# Reading a minibinder's interface with a HesB/YadR/YfhF family protein

Target, a HesB/YadR/YfhF family protein from Bacilli, or possibly one domain of it: MKFSVSTEAAKWFIDEFDLEPDAHVRFLTKIYGGIPTVYPDYYLGMSVGEKGDAIFKVVVENIIFYIDNRDAWLLDEYNLNIELRKDEVEYIFTKSEDK

Starting design, a 94-residue minibinder: SYYFLADAAANGLEPLVADLRDAGAAAGGPEQRQGDPAALVEKIFRDADKATLKRVLAIVERFLRKHGDRIRRDIEEDVTALKVILRELIKYAQ

A model of the two together, with the target as the first chain:
């Protein structure tokens, strides 16, 4: 999938941020002070509460996860899969297939 | 950005900002107590070593435990995002 959040990762976000149903978790790019991406000059940031609709949006555990449309280019050549591994959330970029 | 820190009194963040300024002064000298706390956090993210990032993370975690239920939800969520980013930065810090 192009953009996904596993059920386990969604539950981690709910617990960590004490999220209520229909809360929004927004991902965006930063040039420093964020989660490393496959692009060495760009980092992944996050904010909670800001509502928005986006090309890359998923609803998991009644939480709305989305990538800011200004940063949709992050997924031009990569998938982003957000998973829970060993009690830590991992932000997994995988090169997309050419289909 | 970390603009929610700039209005610390209105947002219930005075203890957090005070502790962040103390940590900044310990790492970078007393002039770090001056100026915009959002800029201080951005400087910490850019320049701080792993030990300083861990100290700042502990400050943020303690603040959330002591004060998190007494501040606005949107402000608590902003502070929580700061905590999450700090944890990620520490994984890659020298």
């Amino acid at each position: 999938m192009k953009f996904s959040v596993s059920t386990e990762a969604a539950k981690w976000f709910i617990d960590e941020f004490d999220l209520e149903p229909d809360a929004h978790v927004r991902f965006l790019t930063k040039i420093y002070g964020g989660i490393p991406t496959v692009y060495p000059d760009y980092y992944l940031g996050m904010s909670v509460g800001e509502k928005g609709d986006a090309i890359f949006k998923v609803v998991v555990e009644n939480i709305i996860f989305y990538i800011d449309n200004r940063d949709a280019w992050l997924l031009d050549e990569y998938n982003l899969n957000i998973e829970l591994r060993k009690d830590e959330v991992e932000y997994i970029f995988t090169k997309s297939e050419d289909k | 950005s970390y603009y929610f820190l700039a209005d610390a009194a209105a947002n219930g963040l005075e203890p957090l900002v005070a502790d962040l300024r103390d940590a900044g002064a310990a790492a970078g000298g007393p002039e770090q107590r001056q100026g915009d706390p959002a800029a201080l956090v951005e400087k910490i993210f850019r320049d701080a070593d792993k030990a300083t990032l861990k100290r700042v993370l502990a400050i943020v975690e303690r603040f959330l435990r002591k004060h998190g239920d007494r501040i606005r939800r949107d402000i608590e969520e902003d502070v929580t995002a700061l905590k999450v980013i700090l944890r990620e930065l520490i994984k890659y810090a020298q």

The target site has a hydrophobic center formed by Trp12 and Phe17 on a helix and Met46 and Val48 on a strand. Acidic Glu16 and Asp18 border it, as do Lys30 and the glycine-rich loop from Tyr32 to Pro36. The binder meets this surface mainly through helix 5, with further contacts from helix 3 and its own Tyr2.

All structures and binding effects described here are computed predictions, not measurements. Each variant adds one mutation to the running best and is compared with it.

## The middle and end of helix 5

What happens when binder threonine 80 changes to leucine?

Result: The variant is strongly disfavored by the calculation and is dropped. Thr80 rests against target Glu16 and Phe17. With leucine, the binder cannot be placed reliably, so there are no new contacts to examine. One possibility is that the larger side chain does not fit.

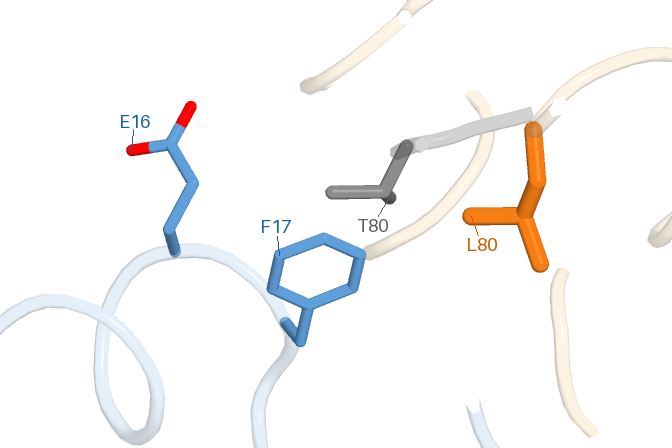
Threonine 80 to leucine, overlaid on the earlier pose, with the old side chain gray, the new one orange, and target Glu16 and Phe17 blue. Throughout, dashed lines are the polar contacts of just the one model drawn; the text goes by what most predictions agree on, which may be fewer bonds.

How does the design respond to mutating binder lysine 83 to asparagine?

Result: This too is heavily disfavored, leaving the starting design as the running best. Lys83 lies against target Glu16 and forms a salt bridge with it. The variant has no dependable pose, but a short, neutral asparagine could not supply that charge pair.

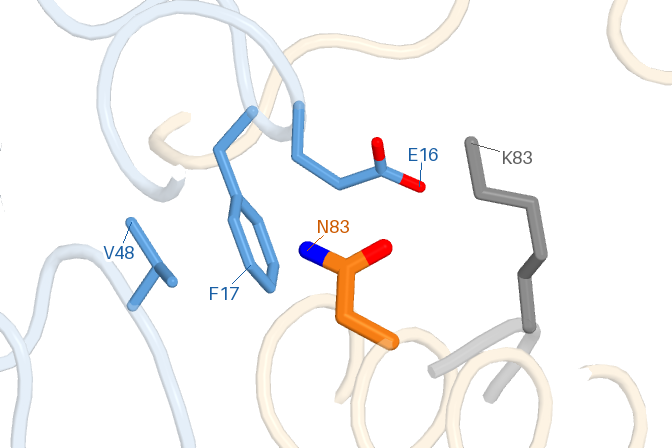
Lysine 83 to asparagine, overlaid on the earlier pose, with target Glu16, Phe17 and Val48.

What follows from changing binder isoleucine 85 to glutamate?

Result: The calculation strongly favors it, and it becomes the running best. Ile85 touched target Gly34 and Ile35. Glu85 still touches Gly34, forms a salt bridge with target Lys30 and hydrogen-bonds to the backbone of target Met46. These polar partners probably make the spot better suited to a carboxylate than to a hydrocarbon.

Elsewhere, binder Ala81 gains contact with Met46, while binder Glu42 loses its hydrogen bond to target Tyr32 and binder Lys83 its packing against target Glu16.

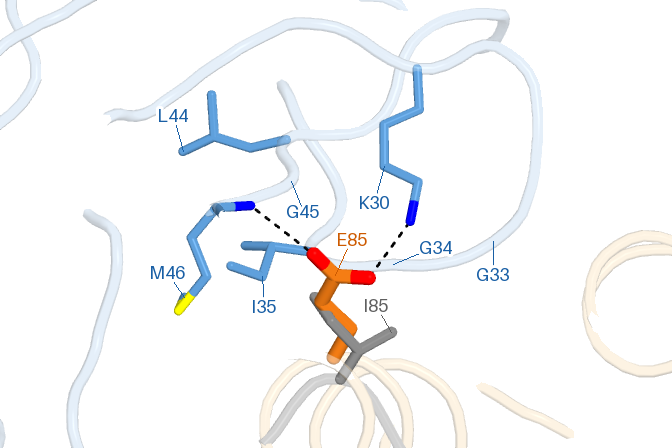
Isoleucine 85 to glutamate, with target Lys30, Gly34, Ile35 and Met46.

Near the end of the binder helix, how does lysine 91 to arginine fare?

Result: It is disfavored, and lysine stays. Lys91 forms a salt bridge with target Glu88. Arginine keeps that bridge, packs against the same residue, and adds a bridge to target Glu90 and a hydrogen bond to the backbone of target Val89. These extra contacts do not explain the outcome.

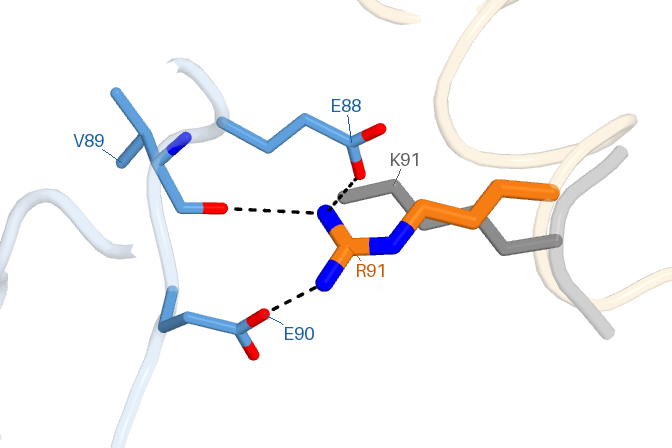
Lysine 91 to arginine, with target Glu88, Val89 and Glu90.

What is the effect of mutating binder glutamate 85 to phenylalanine?

Result: The variant is disfavored by a wide margin, so Glu85 is retained. No trustworthy pose emerges. An aromatic ring can replace neither the salt bridge to target Lys30 nor the hydrogen bond to target Met46, and its bulk may also crowd the neighboring loop.

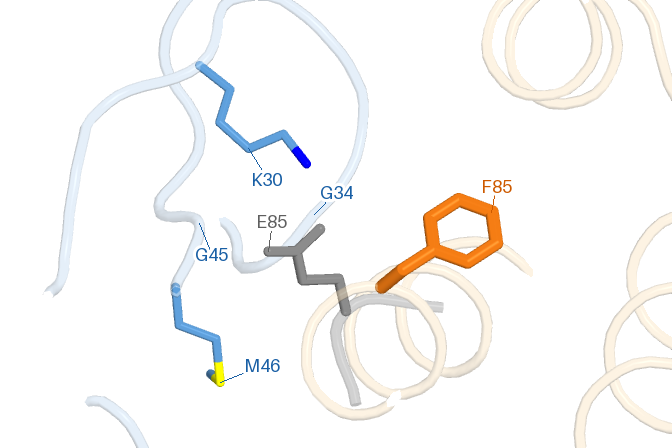
Glutamate 85 to phenylalanine, overlaid on the earlier pose, with target Lys30, Gly34, Gly45 and Met46.

## Around target Phe17

What does changing binder threonine 80 to methionine do?

Result: The calculation disfavors it, and threonine stays. Thr80 touches both target Glu16 and Phe17, whereas methionine touches only Phe17. Binder Arg73 gains a hydrogen bond to the Phe17 backbone but loses its salt bridge to target Asp18 and its contact with target Glu20. Taken with the leucine variant, this suggests that position 80 suits a small or polar side chain.

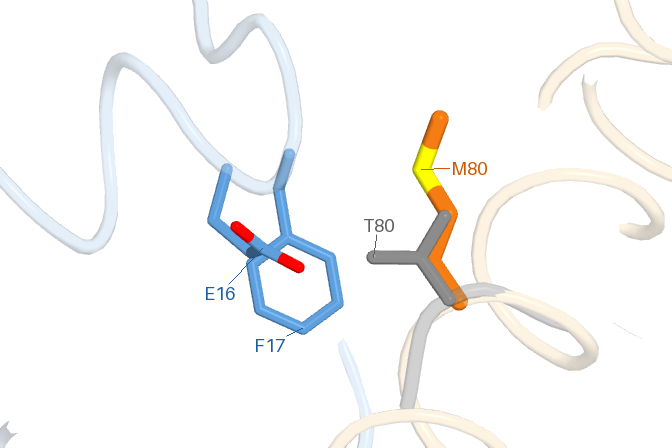
Threonine 80 to methionine, with target Glu16 and Phe17.

Earlier in helix 5, what comes of mutating binder arginine 73 to tyrosine?

Result: This mutation is disfavored and is not kept. Arg73 lies against target Asp18 and Glu20, and makes both a salt bridge and a backbone hydrogen bond with Asp18. Tyrosine preserves only the hydrogen bond. Losing a positive charge beside this acidic loop is the likely cost.

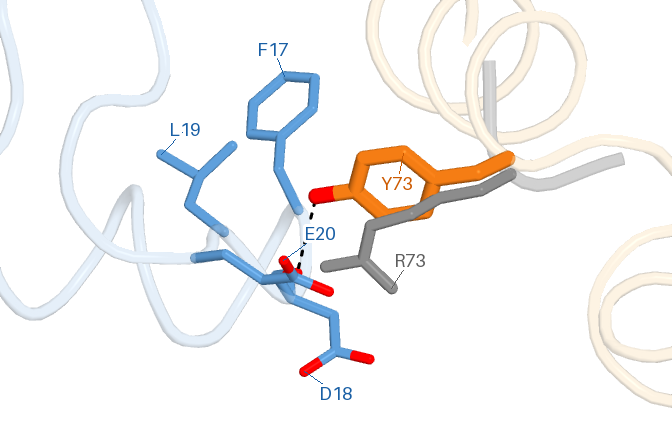
Arginine 73 to tyrosine, with target Phe17, Asp18, Leu19 and Glu20.

One turn along the binder helix, how does glutamate 77 to tyrosine compare?

Result: Favored by the calculation, this variant becomes the running best, carrying Tyr77 alongside Glu85. Glu77 contacted only target Val48, while tyrosine also reaches target Phe17 and Leu19. A broad ring plausibly covers this hydrophobic patch better than a carboxylate does. Binder Arg73 meanwhile loses contact with target Glu20.

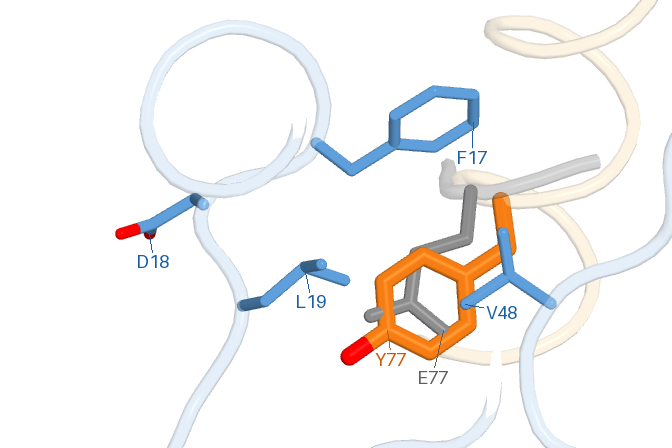
Glutamate 77 to tyrosine, with target Phe17, Leu19 and Val48.

At the center of the interface, what happens on changing binder valine 84 to isoleucine?

Result: The calculation has no clear preference, so valine remains. Val84 nestles against target Trp12, Phe17 and Met46. Isoleucine keeps these partners and also touches target Glu16. The hydrophobic center seems to accept an extra carbon without benefiting from it.

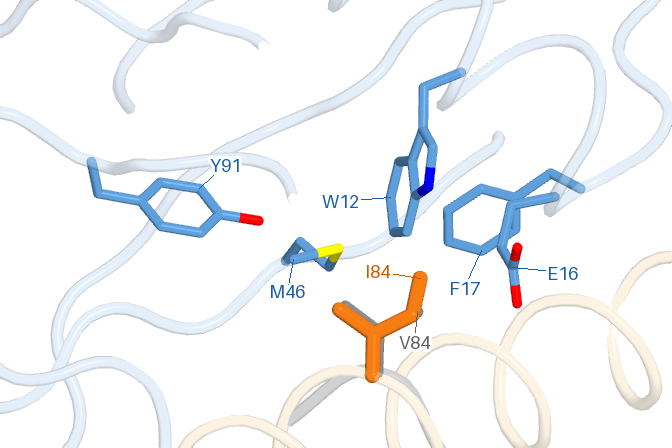
Valine 84 to isoleucine, with target Trp12, Glu16, Phe17 and Met46.

What about mutating binder arginine 73 to lysine?

Result: The outcome is essentially unchanged, and arginine stays. Lysine reproduces both the salt bridge and the backbone hydrogen bond with target Asp18. Set beside the tyrosine variant, this suggests that a positive charge matters more here than which group carries it.

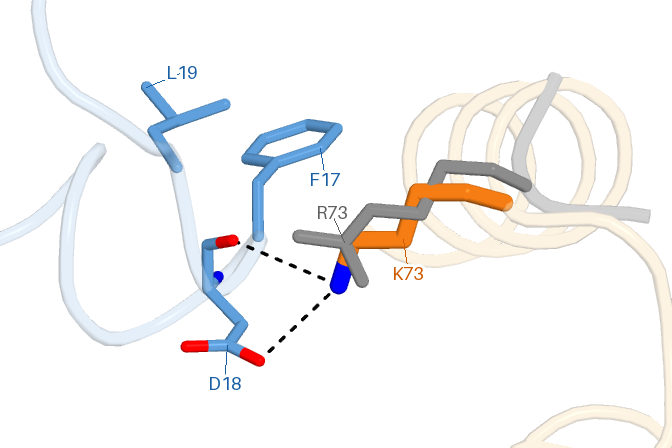
Arginine 73 to lysine, with target Phe17, Asp18 and Leu19.

## The C-terminal end of helix 5

With Tyr77 now in the binder, how does lysine 91 to arginine fare?

Result: This time it is neither favored nor disfavored, and Lys91 is retained. Arginine again supplements the bridge to target Glu88 with packing, a bridge to target Glu90 and a hydrogen bond to the target Val89 backbone. The binder's own Glu88 and Leu89 also gain contact with target Gly34. In neither background do the added contacts improve predicted binding.

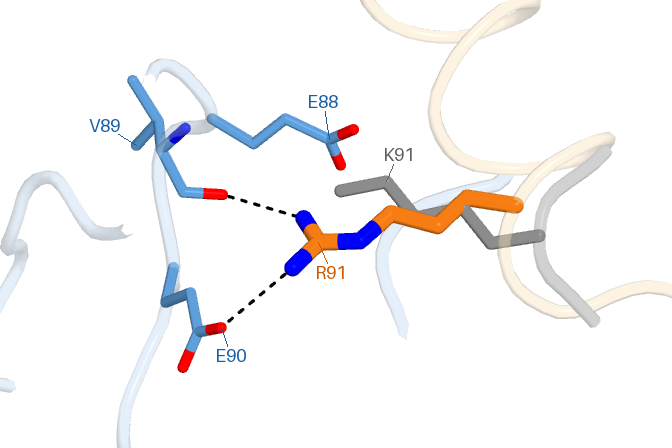
Lysine 91 to arginine, beside target Glu88, Val89 and Glu90.

What is the effect of changing binder leucine 89 to alanine?

Result: The calculation favors it, and Ala89 joins Tyr77 and Glu85 in the running best. Leu89 pressed against target Gly33, while alanine only grazes target Gly34. Binder Phe45 now reaches Gly34, and binder Glu85 gains contact with target Ile35 while giving up its hydrogen bond to target Met46. Removing bulk may let the glycine-rich loop settle more comfortably against the binder.

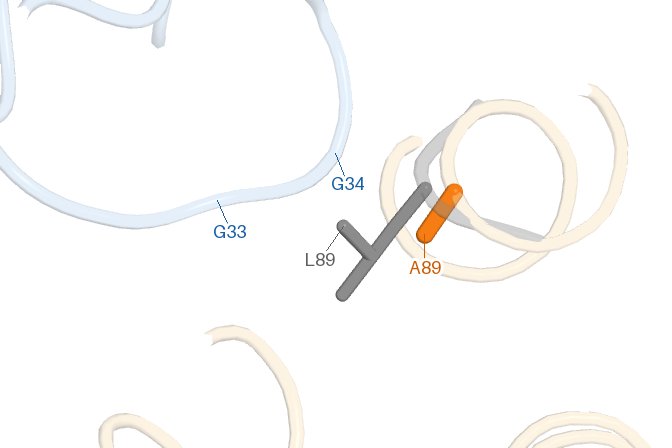
Leucine 89 to alanine, with target Gly33 and Gly34.

## The acidic rim at target Glu16 and Asp18

How does the design respond to mutating binder glutamate 76 to arginine?

Result: The variant comes out about level and is not adopted. Glu76, on helix 5, has no consistent target contact, and arginine merely brushes target Phe17 and Asp18. Binder Arg73 loses its salt bridge and hydrogen bond to Asp18, which might offset any benefit of extra positive charge near this rim.

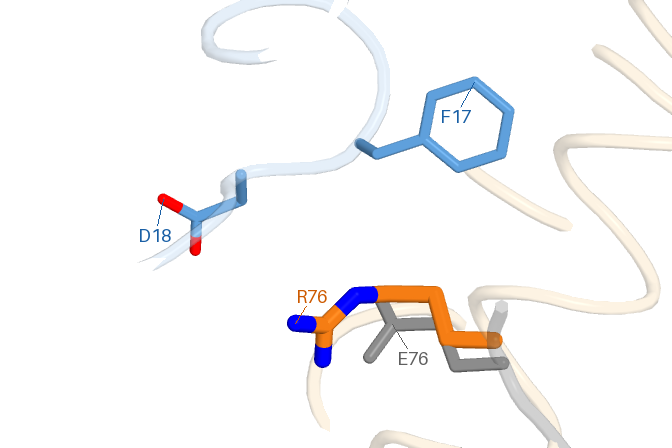
Glutamate 76 to arginine, with target Phe17 and Asp18.

What follows from changing binder lysine 83 to glutamate?

Result: It is strongly disfavored, and lysine stays. In the running best, Lys83 both packs against target Glu16 and pairs with its charge. The variant yields no reliable complex, but glutamate would presumably set one negative charge against another. Together with the asparagine variant, this points to an important salt bridge.

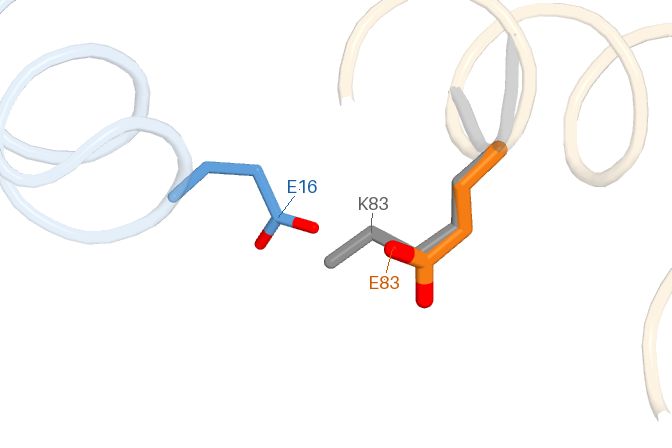
Lysine 83 to glutamate, overlaid on the earlier pose, with target Glu16.

One helical turn further on, what does mutating binder arginine 87 to lysine do?

Result: The calculation is indifferent, so Arg87 remains. Either side chain forms a salt bridge with target Glu16. As at binder position 73, the two long, positively charged residues appear interchangeable.

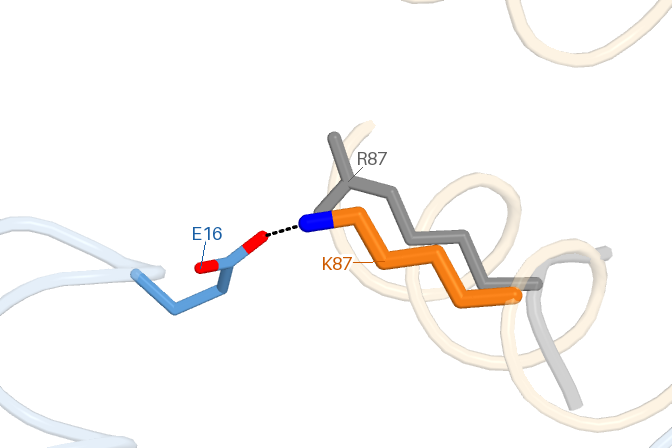
Arginine 87 to lysine, with target Glu16.

## Target Lys30 and the glycine-rich loop

At the end of helix 5, what happens on changing binder tyrosine 92 to phenylalanine?

Result: There is no appreciable change, and tyrosine is kept. Both rings lie against target Pro36, a common pairing between aromatic side chains and proline. The tyrosine hydroxyl seems to contribute little.

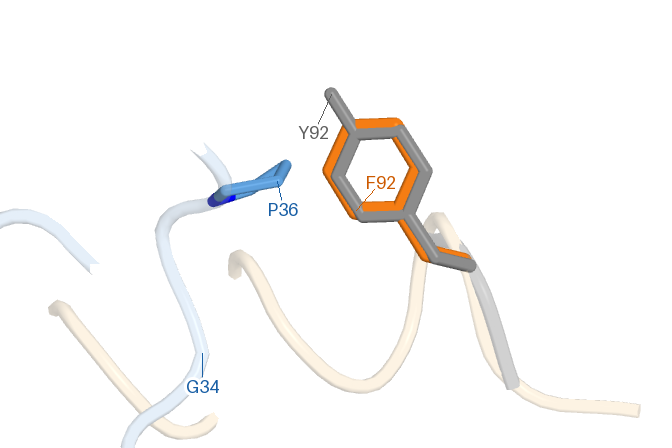
Tyrosine 92 to phenylalanine, with target Gly34 and Pro36.

On binder helix 3, how does glutamate 42 to serine compare?

Result: The mutation is neutral in the calculation and is not carried forward. Glu42 touches target Tyr32, and so does the much smaller serine. This contact apparently depends on neither the length nor the charge of glutamate.

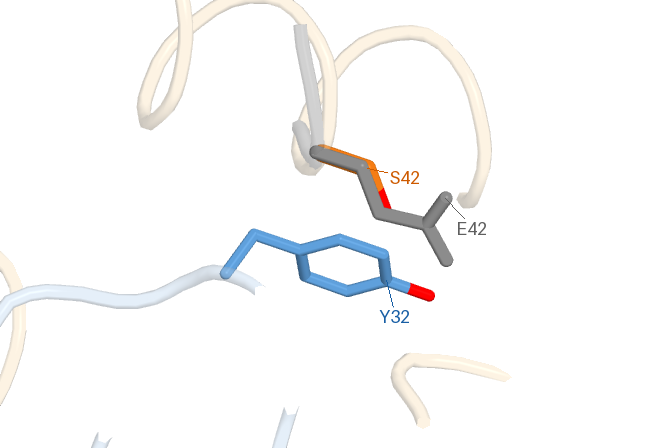
Glutamate 42 to serine, with target Tyr32.

What comes of mutating binder glutamate 85 to aspartate?

Result: The calculation disfavors it, so Glu85 stays. Aspartate keeps the salt bridge to target Lys30 but touches target Gly34 instead of Ile35. Binder Phe45 loses contact with Gly34, and binder Glu88 with target Tyr91. Reaching Lys30 with a shorter side chain may pull the surrounding interface out of position, so length seems to matter along with charge.

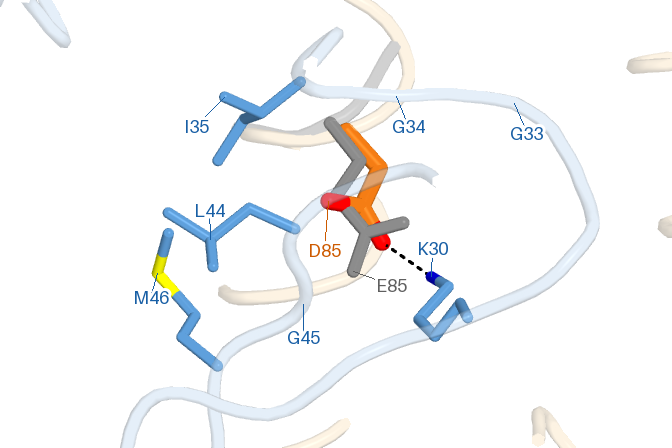
Glutamate 85 to aspartate, with target Lys30, Gly34 and Ile35.

What is the effect of changing binder tyrosine 92 to histidine?

Result: It is about even with the running best, which keeps Tyr92. Histidine rests on target Pro36 as tyrosine and phenylalanine do, suggesting that several kinds of flat ring can serve here.

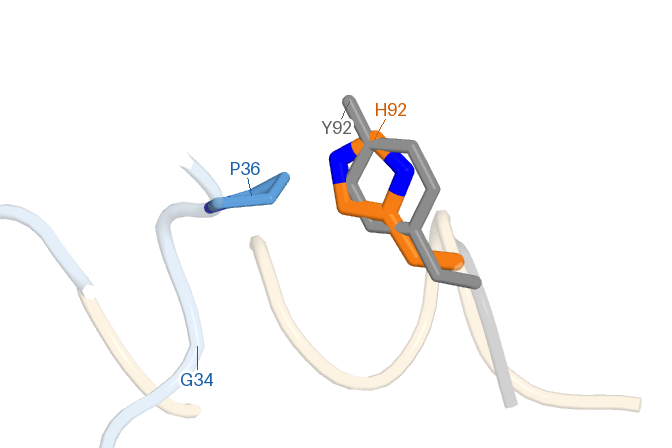
Tyrosine 92 to histidine, with target Gly34 and Pro36.

## The whole interface

The overall best design combines isoleucine 85 to glutamate, glutamate 77 to tyrosine and leucine 89 to alanine. The calculation strongly favors it over the starting design, and its interface is predicted with confidence.

Final sequence: SYYFLADAAANGLEPLVADLRDAGAAAGGPEQRQGDPAALVEKIFRDADKATLKRVLAIVERFLRKHGDRIRRDIEYDVTALKVELREAIKYAQ

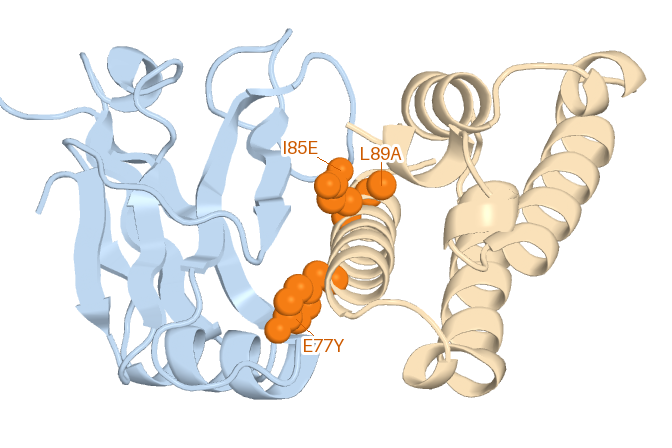
The final complex, with the target pale blue, the binder pale orange and the side chains that differ from the start as orange spheres.

Against this target, the predictions favor a helix with a hydrophobic center and well-matched charges around it. Binder Tyr77, Ala81 and Val84 cover the patch around target Phe17. Tyrosine is preferred to glutamate at 77, valine or isoleucine serves at 84, and a compact threonine suits neighboring position 80.

Among the charges, the predictions favor glutamate at binder position 85 to reach target Lys30, and lysine at 83 to pair with target Glu16. Either lysine or arginine works at 73 and 87, facing target Asp18 and Glu16. Beside the target's glycine-rich loop, a small alanine is preferred at binder position 89, while 92 accepts each ring tried and 42 tolerates serine.

The binder changes to avoid, according to the predictions, are larger hydrophobic residues at 80, loss of the positive charge at 73 or 83, and a hydrophobic residue or shorter acid at 85. Arginine at 91 offers no predicted advantage despite its extra contacts.